User: The target is a bacterial thiopurine S-methyltransferase.

Target sequence: MKHYQAKGIDLFVGDIFELTNKTLGKVDAVFDRGALVALPIEMRHRYTRHLTEITSTAPQLIITYTYDQQSMEGPPFSVSKQELIQHYSKIYQQKFLAEEIVPGGLKGICSAKEQVWLLKAR

Starting minibinder sequence: MSKIEKKVKKFLEKYSKKLSKDGKGKLLYDEKGDPIVTEKDLLEVFETFKDAKRVLFATFKNGKMYTNVLDLKLDEEEQ

Structure prediction before any mutation:
Amino acid sequence: MKHYQAKGIDLFVGDIFELTNKTLGKVDAVFDRGALVALPIEMRHRYTRHLTEITSTAPQLIITYTYDQQSMEGPPFSVSKQELIQHYSKIYQQKFLAEEIVPGGLKGICSAKEQVWLLKAR
Amino acid sequence: MSKIEKKVKKFLEKYSKKLSKDGKGKLLYDEKGDPIVTEKDLLEVFETFKDAKRVLFATFKNGKMYTNVLDLKLDEEEQ
Repeated sequence: MKHYQAKGIDLFVGDIFELTNKTLGKVDAVFDRGALVALPIEMRHRYTRHLTEITSTAPQLIITYTYDQQSMEGPPFSVSKQELIQHYSKIYQQKFLAEEIVPGGLKGICSAKEQVWLLKAR
Repeated sequence: MSKIEKKVKKFLEKYSKKLSKDGKGKLLYDEKGDPIVTEKDLLEVFETFKDAKRVLFATFKNGKMYTNVLDLKLDEEEQ
């Protein structure tokens, strides 16, 4: 894993599963846009557990898409409320904040909604 | 600085604009009559993140995971 530094930024490039709590340092919050939805389902399960661990259950803002999976294969994948509950509900309180129709459709292919979720440690 | 930082700022502004456009903290509704975001929800997001100094931004691009840890401008108010 490569680590790049500049004023006010640390960038880690590579396999996130190699990233540890010690290497990452303290994190006060997570903004997940374009990461969870980019992963196939088995990787989403691994990623969500790993992310929670390395951030010490930091509060999160998560962006998901919902659409008819038969209309598009992904990525980005359709991630439902029920799936988020499966990933996070035991350790986070989960609150739906907002949704918006994706202008022009997702990748210009299918109608989709972008949804925003707040997660706070129980 | 980065494209990721710009996206996060835009996203946080989108929340603020929804509350700001209402101007009175009224519940905002979409075209279906469902609530978009309440004033309480926006305050909870703000309270949750207002003291955040280091924020992790994760994105997947070109088959690789990019994990950015950024100091938010909110840290600058403590100095």

All structures here are modelled, so every effect on binding is a prediction rather than a measurement.

Assess whether V37L, in a binder loop, damages binding to the target.

Reply: It doesn't; predicted binding is about the same. Neither the valine nor the longer leucine version settles into a reliable position on the target, so there are no contacts to compare. The starting design remains the current lead.

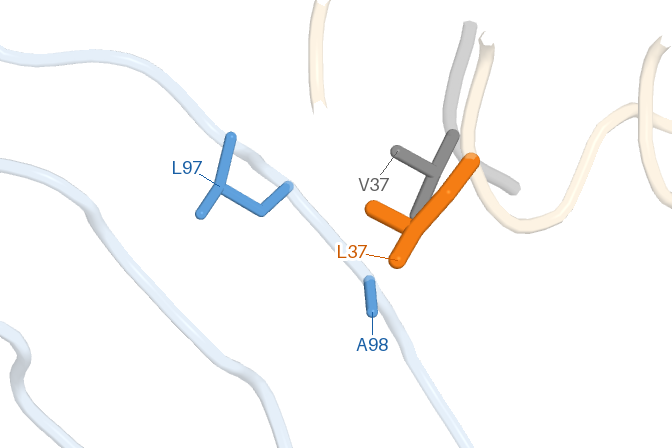
V37L is shown with target L97 and A98, with the old side chain gray, the new one orange and target residues blue. In every panel, a dashed line is a polar contact in that particular model; some don't hold up in repeat predictions, and the text doesn't count them.

User: Does a variant with Y15I in helix 1 and D71N in strand 2 bind less or more avidly than the current lead?

Reply: About equally avidly, by prediction. Replacing an aromatic ring and removing a negative charge leave the binder's placement uncertain, and neither substitution is kept.

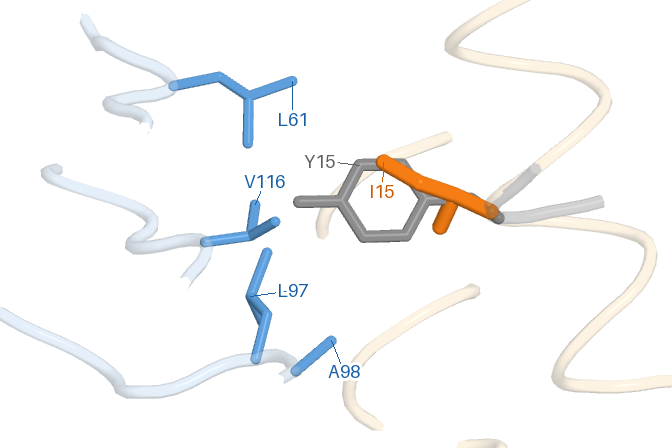
Y15I is shown with target L61, L97, A98 and V116.

User: I need a binder at least as good as the current lead. Does K7E in helix 1 with L56K in strand 1 clear that bar?

Reply: No, it is predicted to fall short. One substitution reverses a charge and the other puts a charge in place of a hydrophobic side chain. Without a trustworthy docking arrangement, neither can be singled out.

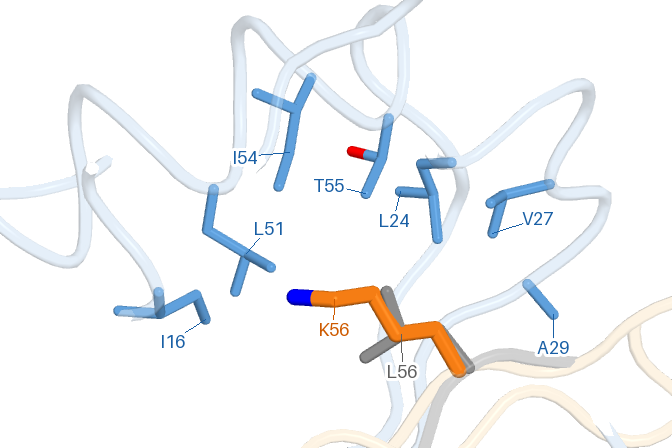
L56K is shown with target I16, L24, V27 and A29.

User: Assess whether K64R, in strand 2, damages binding.

Reply: It doesn't; computed binding is stable. The positive charge is preserved, the binding mode stays unresolved, and the starting design still leads.

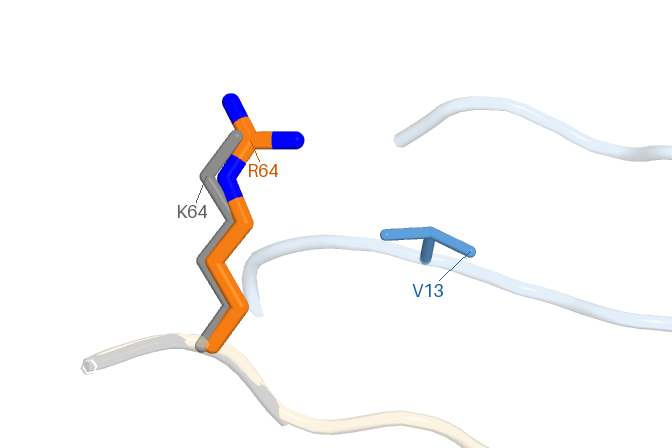
K64R is shown with target V13.

User: Does T67V, also in strand 2, bind less or more avidly?

Reply: Far more avidly, by prediction, and it becomes the current lead. The binder now takes a well-defined position, where V67 packs against target F12, I16 and L19 and forms a backbone hydrogen bond with F12. Valine has threonine's branched shape with a methyl in place of the hydroxyl, so it probably fits this hydrophobic patch without the cost of burying a polar group.

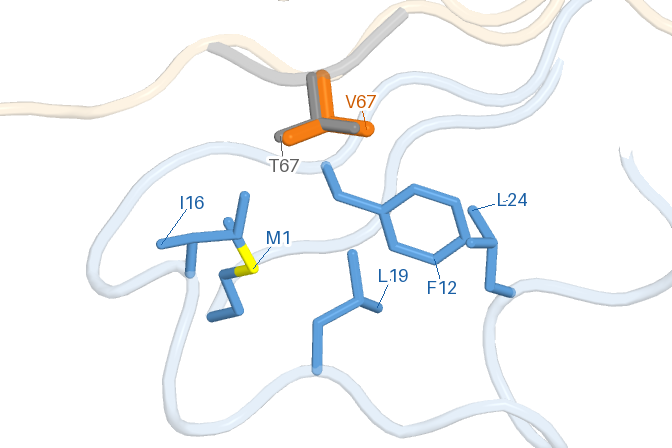
T67V is shown with target F12, I16 and L19.

User: Is R54K, in strand 1, at least as good as this new lead?

Reply: Yes, it is predicted to match it, though it isn't adopted. Lysine gives up arginine's salt bridge to target D10 and hydrogen bonds to the backbone of target L24 and K26, while binder M65 loses target L39. Backbone bonding to target D28 persists and extends to A29, suggesting that the main chain matters most here.

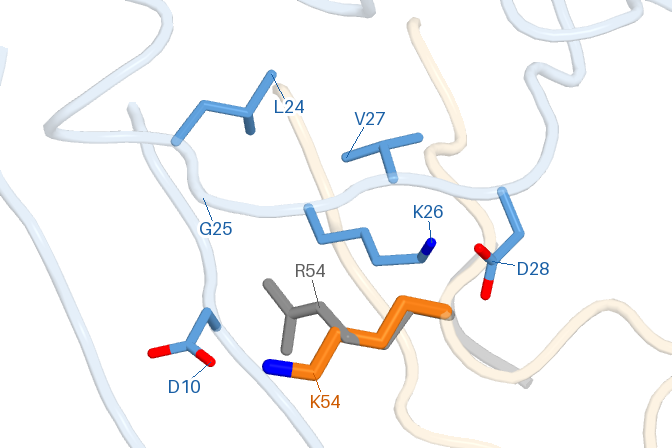
R54K is shown with target D10, L24, K26 and D28.

User: Assess whether D71N alone damages binding.

Reply: It doesn't; modelled binding holds steady, and the lead is unchanged. Both residues rest against target G8 and bond to it backbone to backbone, an interaction that needs no side-chain charge.

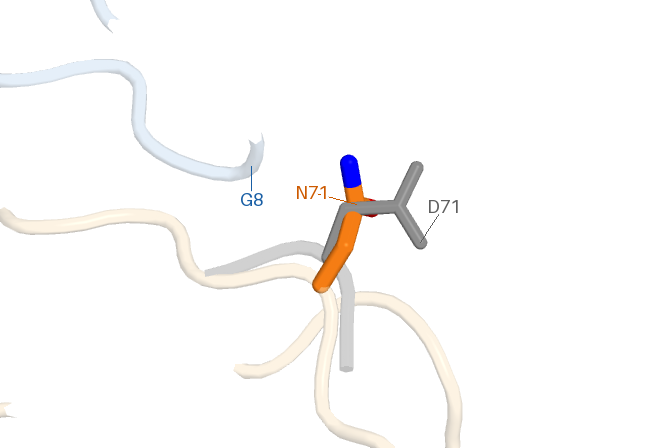
D71N is shown with target G8.

User: Does E78A, in helix 3, bind less or more avidly?

Reply: About equally avidly, as computed. Neither glutamate nor alanine makes lasting contact with the target, which probably explains the indifference. E78 stays.

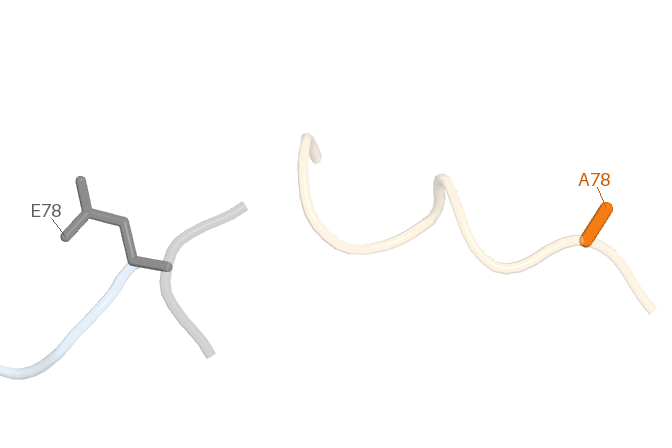
E78A is shown with the old binder laid onto the new pose and no target residue near enough to draw.

User: Does the loop substitution I36M meet the bar set by the current lead?

Reply: Yes, it matches it in predicted binding. Isoleucine has no stable contact, whereas the flexible methionine reaches target A98 and E99, and binder F11 now meets target I63. The added contacts bring no clear benefit, so I36 is retained.

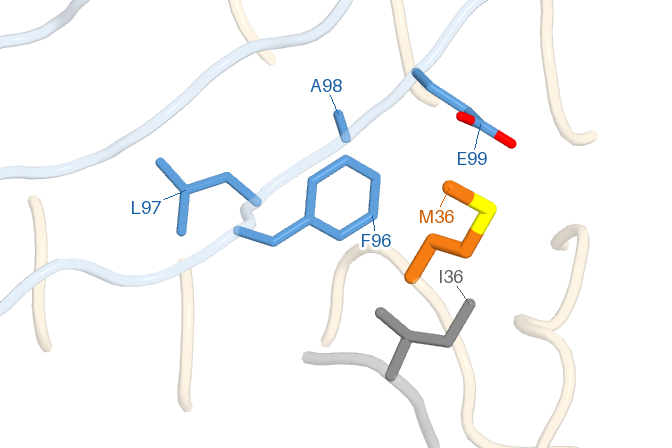
I36M is shown with target F96, L97, A98 and E99.

User: Assess whether T59F, in strand 1, damages binding.

Reply: It does; predicted binding suffers. Threonine hydrogen-bonds to the backbone of target R33, while phenylalanine only grazes target R33, G34 and A35. Binder F49 also loses target L61, and binder N68 loses target L11. The site seems to suit a small hydroxyl-bearing residue better than a bulky ring.

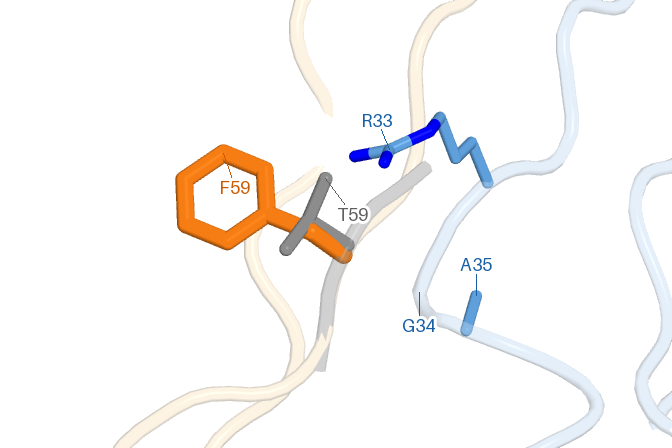
T59F is shown with target R33, G34 and A35.

User: Does F49I, in the loop after helix 2, combined with R54Q bind less or more avidly?

Reply: Less avidly, by prediction. Binder F49 lies against target A29, P59, Q60, L61 and L118, but isoleucine reaches only A29. Glutamine loses arginine's side-chain bonds and keeps the backbone pairing, and binder L74 picks up target K7. Since R54K tolerates similar losses, the missing ring is the likelier cause, although it isn't isolated.

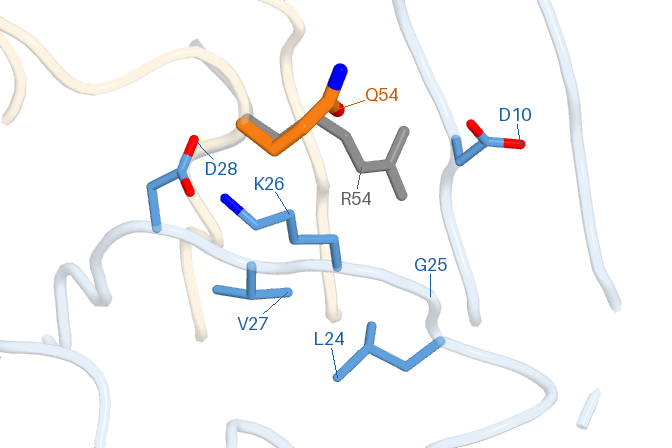
R54Q is shown with target D10, L24, K26 and D28.

User: Is F49L, together with F60D in strand 1, at least as good as the current lead?

Reply: No, its computed binding falls short. Leucine merely brushes target A29. Aspartate keeps the backbone bond to target G34 and the contact with A38, but loses L39. Elsewhere, binder V37 gains target A98 and binder E44 loses target L118. Both substitutions reduce hydrophobic packing, so either could be responsible.

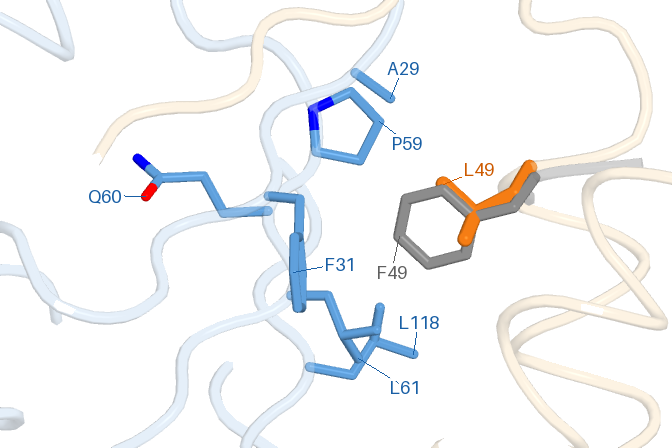
F49L is shown with target A29, P59, Q60, L61 and L118.

User: Assess whether V45F, in helix 2, damages binding.

Reply: It doesn't; predicted binding improves greatly, and this variant becomes the current lead. Valine touches target L97, whereas phenylalanine packs against target A29 and F31, and the binder shifts. Binder Y15 gains contact with target I9 and a hydrogen bond to the backbone of target K7, while binder K18 meets target A6. Binder D41 and E44 lose their salt bridges to target K95, and E44 leaves target L118. Aromatic packing on the hydrophobic strand, with the repositioning, apparently outweighs those losses.

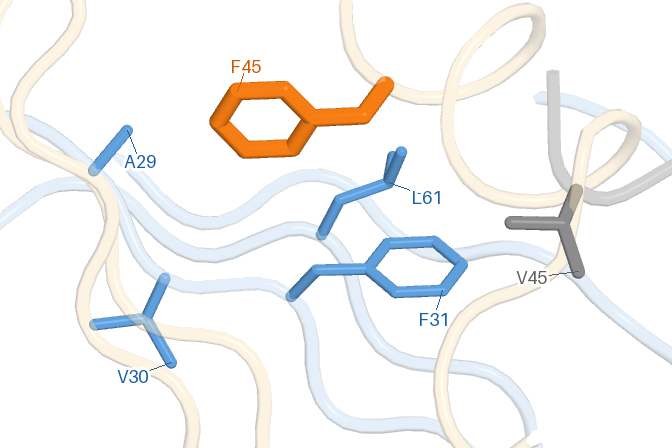
V45F is shown with target A29, V30, F31 and L61, with the old binder laid onto the new pose.

User: Does F49W, with Y66F in strand 2, bind less or more avidly?

Reply: Far less avidly, as modelled. Tryptophan keeps phenylalanine's partners and adds target L61, while F66 keeps target V13 but loses L11, which binder N68 now touches. Binder Y15, S20 and K21 lose interactions with target K7, Y4 and Q5, respectively. The larger ring or the missing hydroxyl may disturb how the binder sits, but their effects can't be separated.

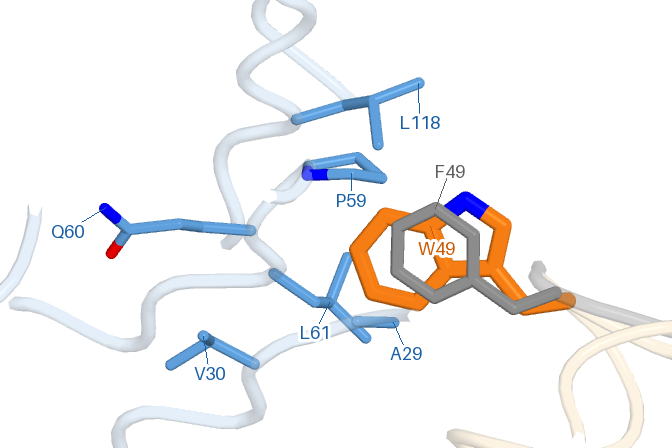
F49W is shown with target A29, P59, Q60, L61 and L118.

User: With F45 in place, does R54K clear the bar?

Reply: Yes, it is expected to match the current lead, which stays. Arginine's side-chain contacts with target L24 and K26 disappear, as does binder V69's packing against target F12, but backbone bonding to target D28 again survives.

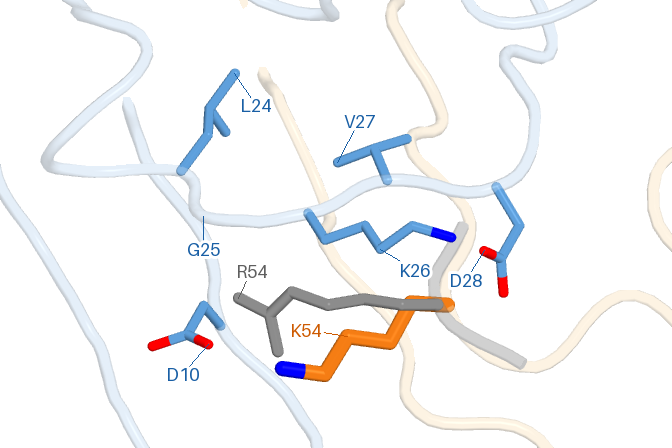
R54K is shown with target D10, L24, K26 and D28.

User: Assess whether K18L, in the loop after helix 1, plus T48V in helix 2 damages binding.

Reply: It doesn't; computed binding improves, and both substitutions join the current lead. The partners are unchanged: binder residue 18 touches target A6, and residue 48 touches target L61. Both partners are nonpolar, so removing a charge and a hydroxyl plausibly makes these contacts easier to bury. Neither substitution can take the credit alone.

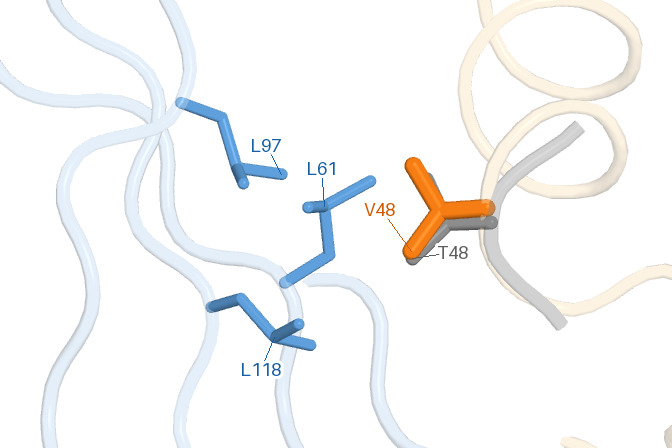
T48V is shown with target L61, L97 and L118.

User: Does D41E in helix 2, paired with R54K, bind less or more avidly?

Reply: Less avidly, by prediction. Glutamate keeps aspartate's packing against target F31 and R33 and its salt bridge to R33. Lysine loses target K26 but still bonds to L24 and D28, and binder F45 gains target L61. These small changes don't readily explain the decline.

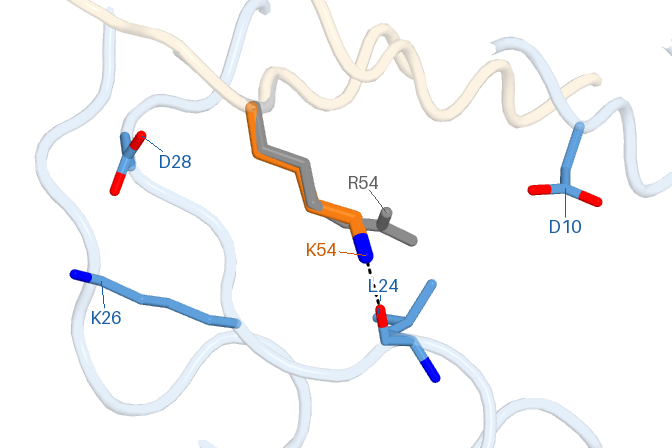
R54K is shown with target D10, L24, K26 and D28.

User: Is R54K by itself at least as good as this lead?

Reply: Yes, it is predicted to match it, and R54 stays. Lysine loses target L24 and K26 while holding the backbone bonds to D28. This points to D41E, alone or in combination, as the source of the previous decline; perhaps its extra methylene fits less comfortably.

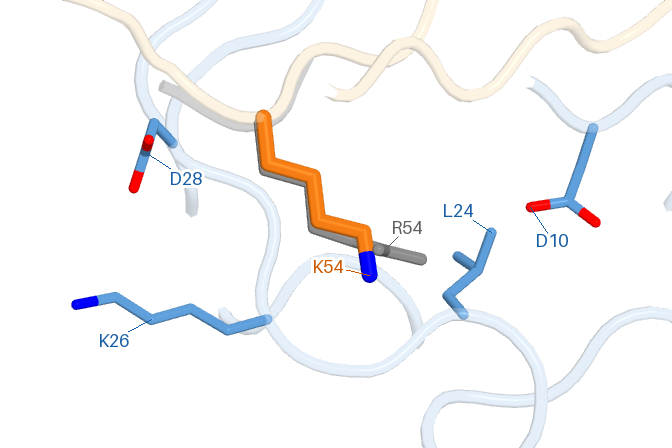
R54K is shown with target D10, L24, K26 and D28.

User: Assess whether F49R with A52L, in the same loop, damages binding.

Reply: It does; predicted binding suffers badly. Arginine abandons phenylalanine's broad packing and only skims target D28 and P59. Leucine loses alanine's light touch on target D28 and A29. Binder L18, S20 and K21 also release target A6, Y4 and Q5. New contacts from binder F45, R54 and V55 to target L61, D10 and A29, respectively, don't compensate. A charge facing a largely hydrophobic patch is a plausible cause, though A52L may contribute.

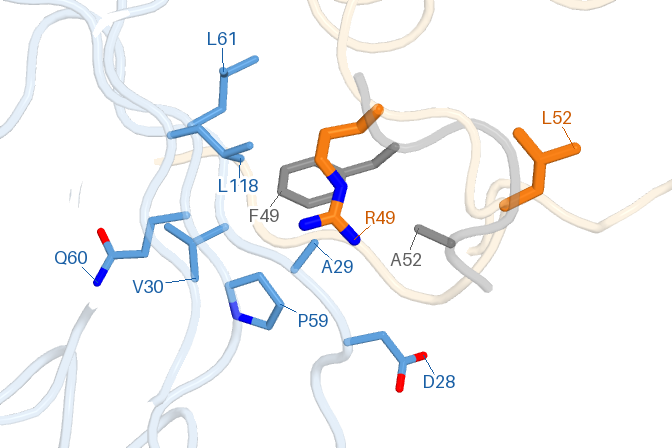
F49R and A52L are shown with target D28, A29, P59, L61 and L118.

User: Which design is best overall?

Reply: The one carrying K18L, V45F, T48V and T67V. It is predicted to bind far better than the start, with a confidently modelled interface.

Final sequence: MSKIEKKVKKFLEKYSKLLSKDGKGKLLYDEKGDPIVTEKDLLEFFEVFKDAKRVLFATFKNGKMYVNVLDLKLDEEEQ

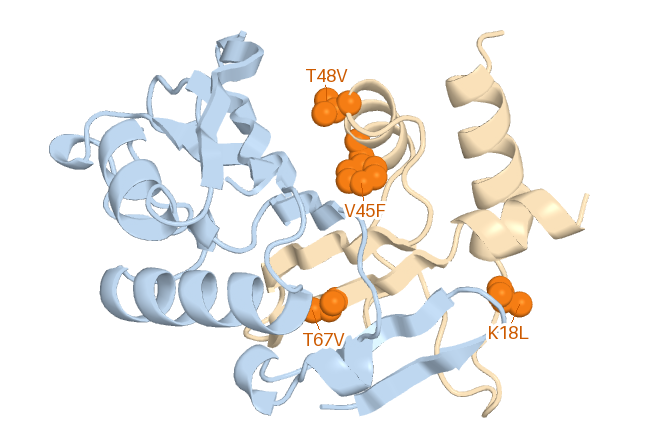
The final complex is shown with the target pale blue, the binder pale orange and the substituted side chains as orange spheres.

User: What does this target want from a binder?

Reply: The predictions favor backbone pairing supported by hydrophobic packing. Binder strand 1 hydrogen-bonds along target D28 to G34, and strand 2 along target G8 to G14. The clearest side-chain gains are binder V67 against target I16 and L19, and aromatic F45 against target A29 and F31. Nonpolar L18 and V48, facing target A6 and L61, help as a pair.

They also favor keeping the small, polar binder T59 by the backbone of target R33. Less directly, combined substitutions support keeping binder F49 on the patch around target P59, L61 and L118, F60 against target A38 and L39, hydrophobic L56 against target L24 and V30, and the short, acidic D41 beside target R33. Binder position 54 accepts lysine and 71 accepts asparagine, with backbone bonds intact.

The predictions argue against a bulky ring at binder position 59 and, more tentatively, against charges at 49, 56 or 60, resizing F49, or lengthening D41.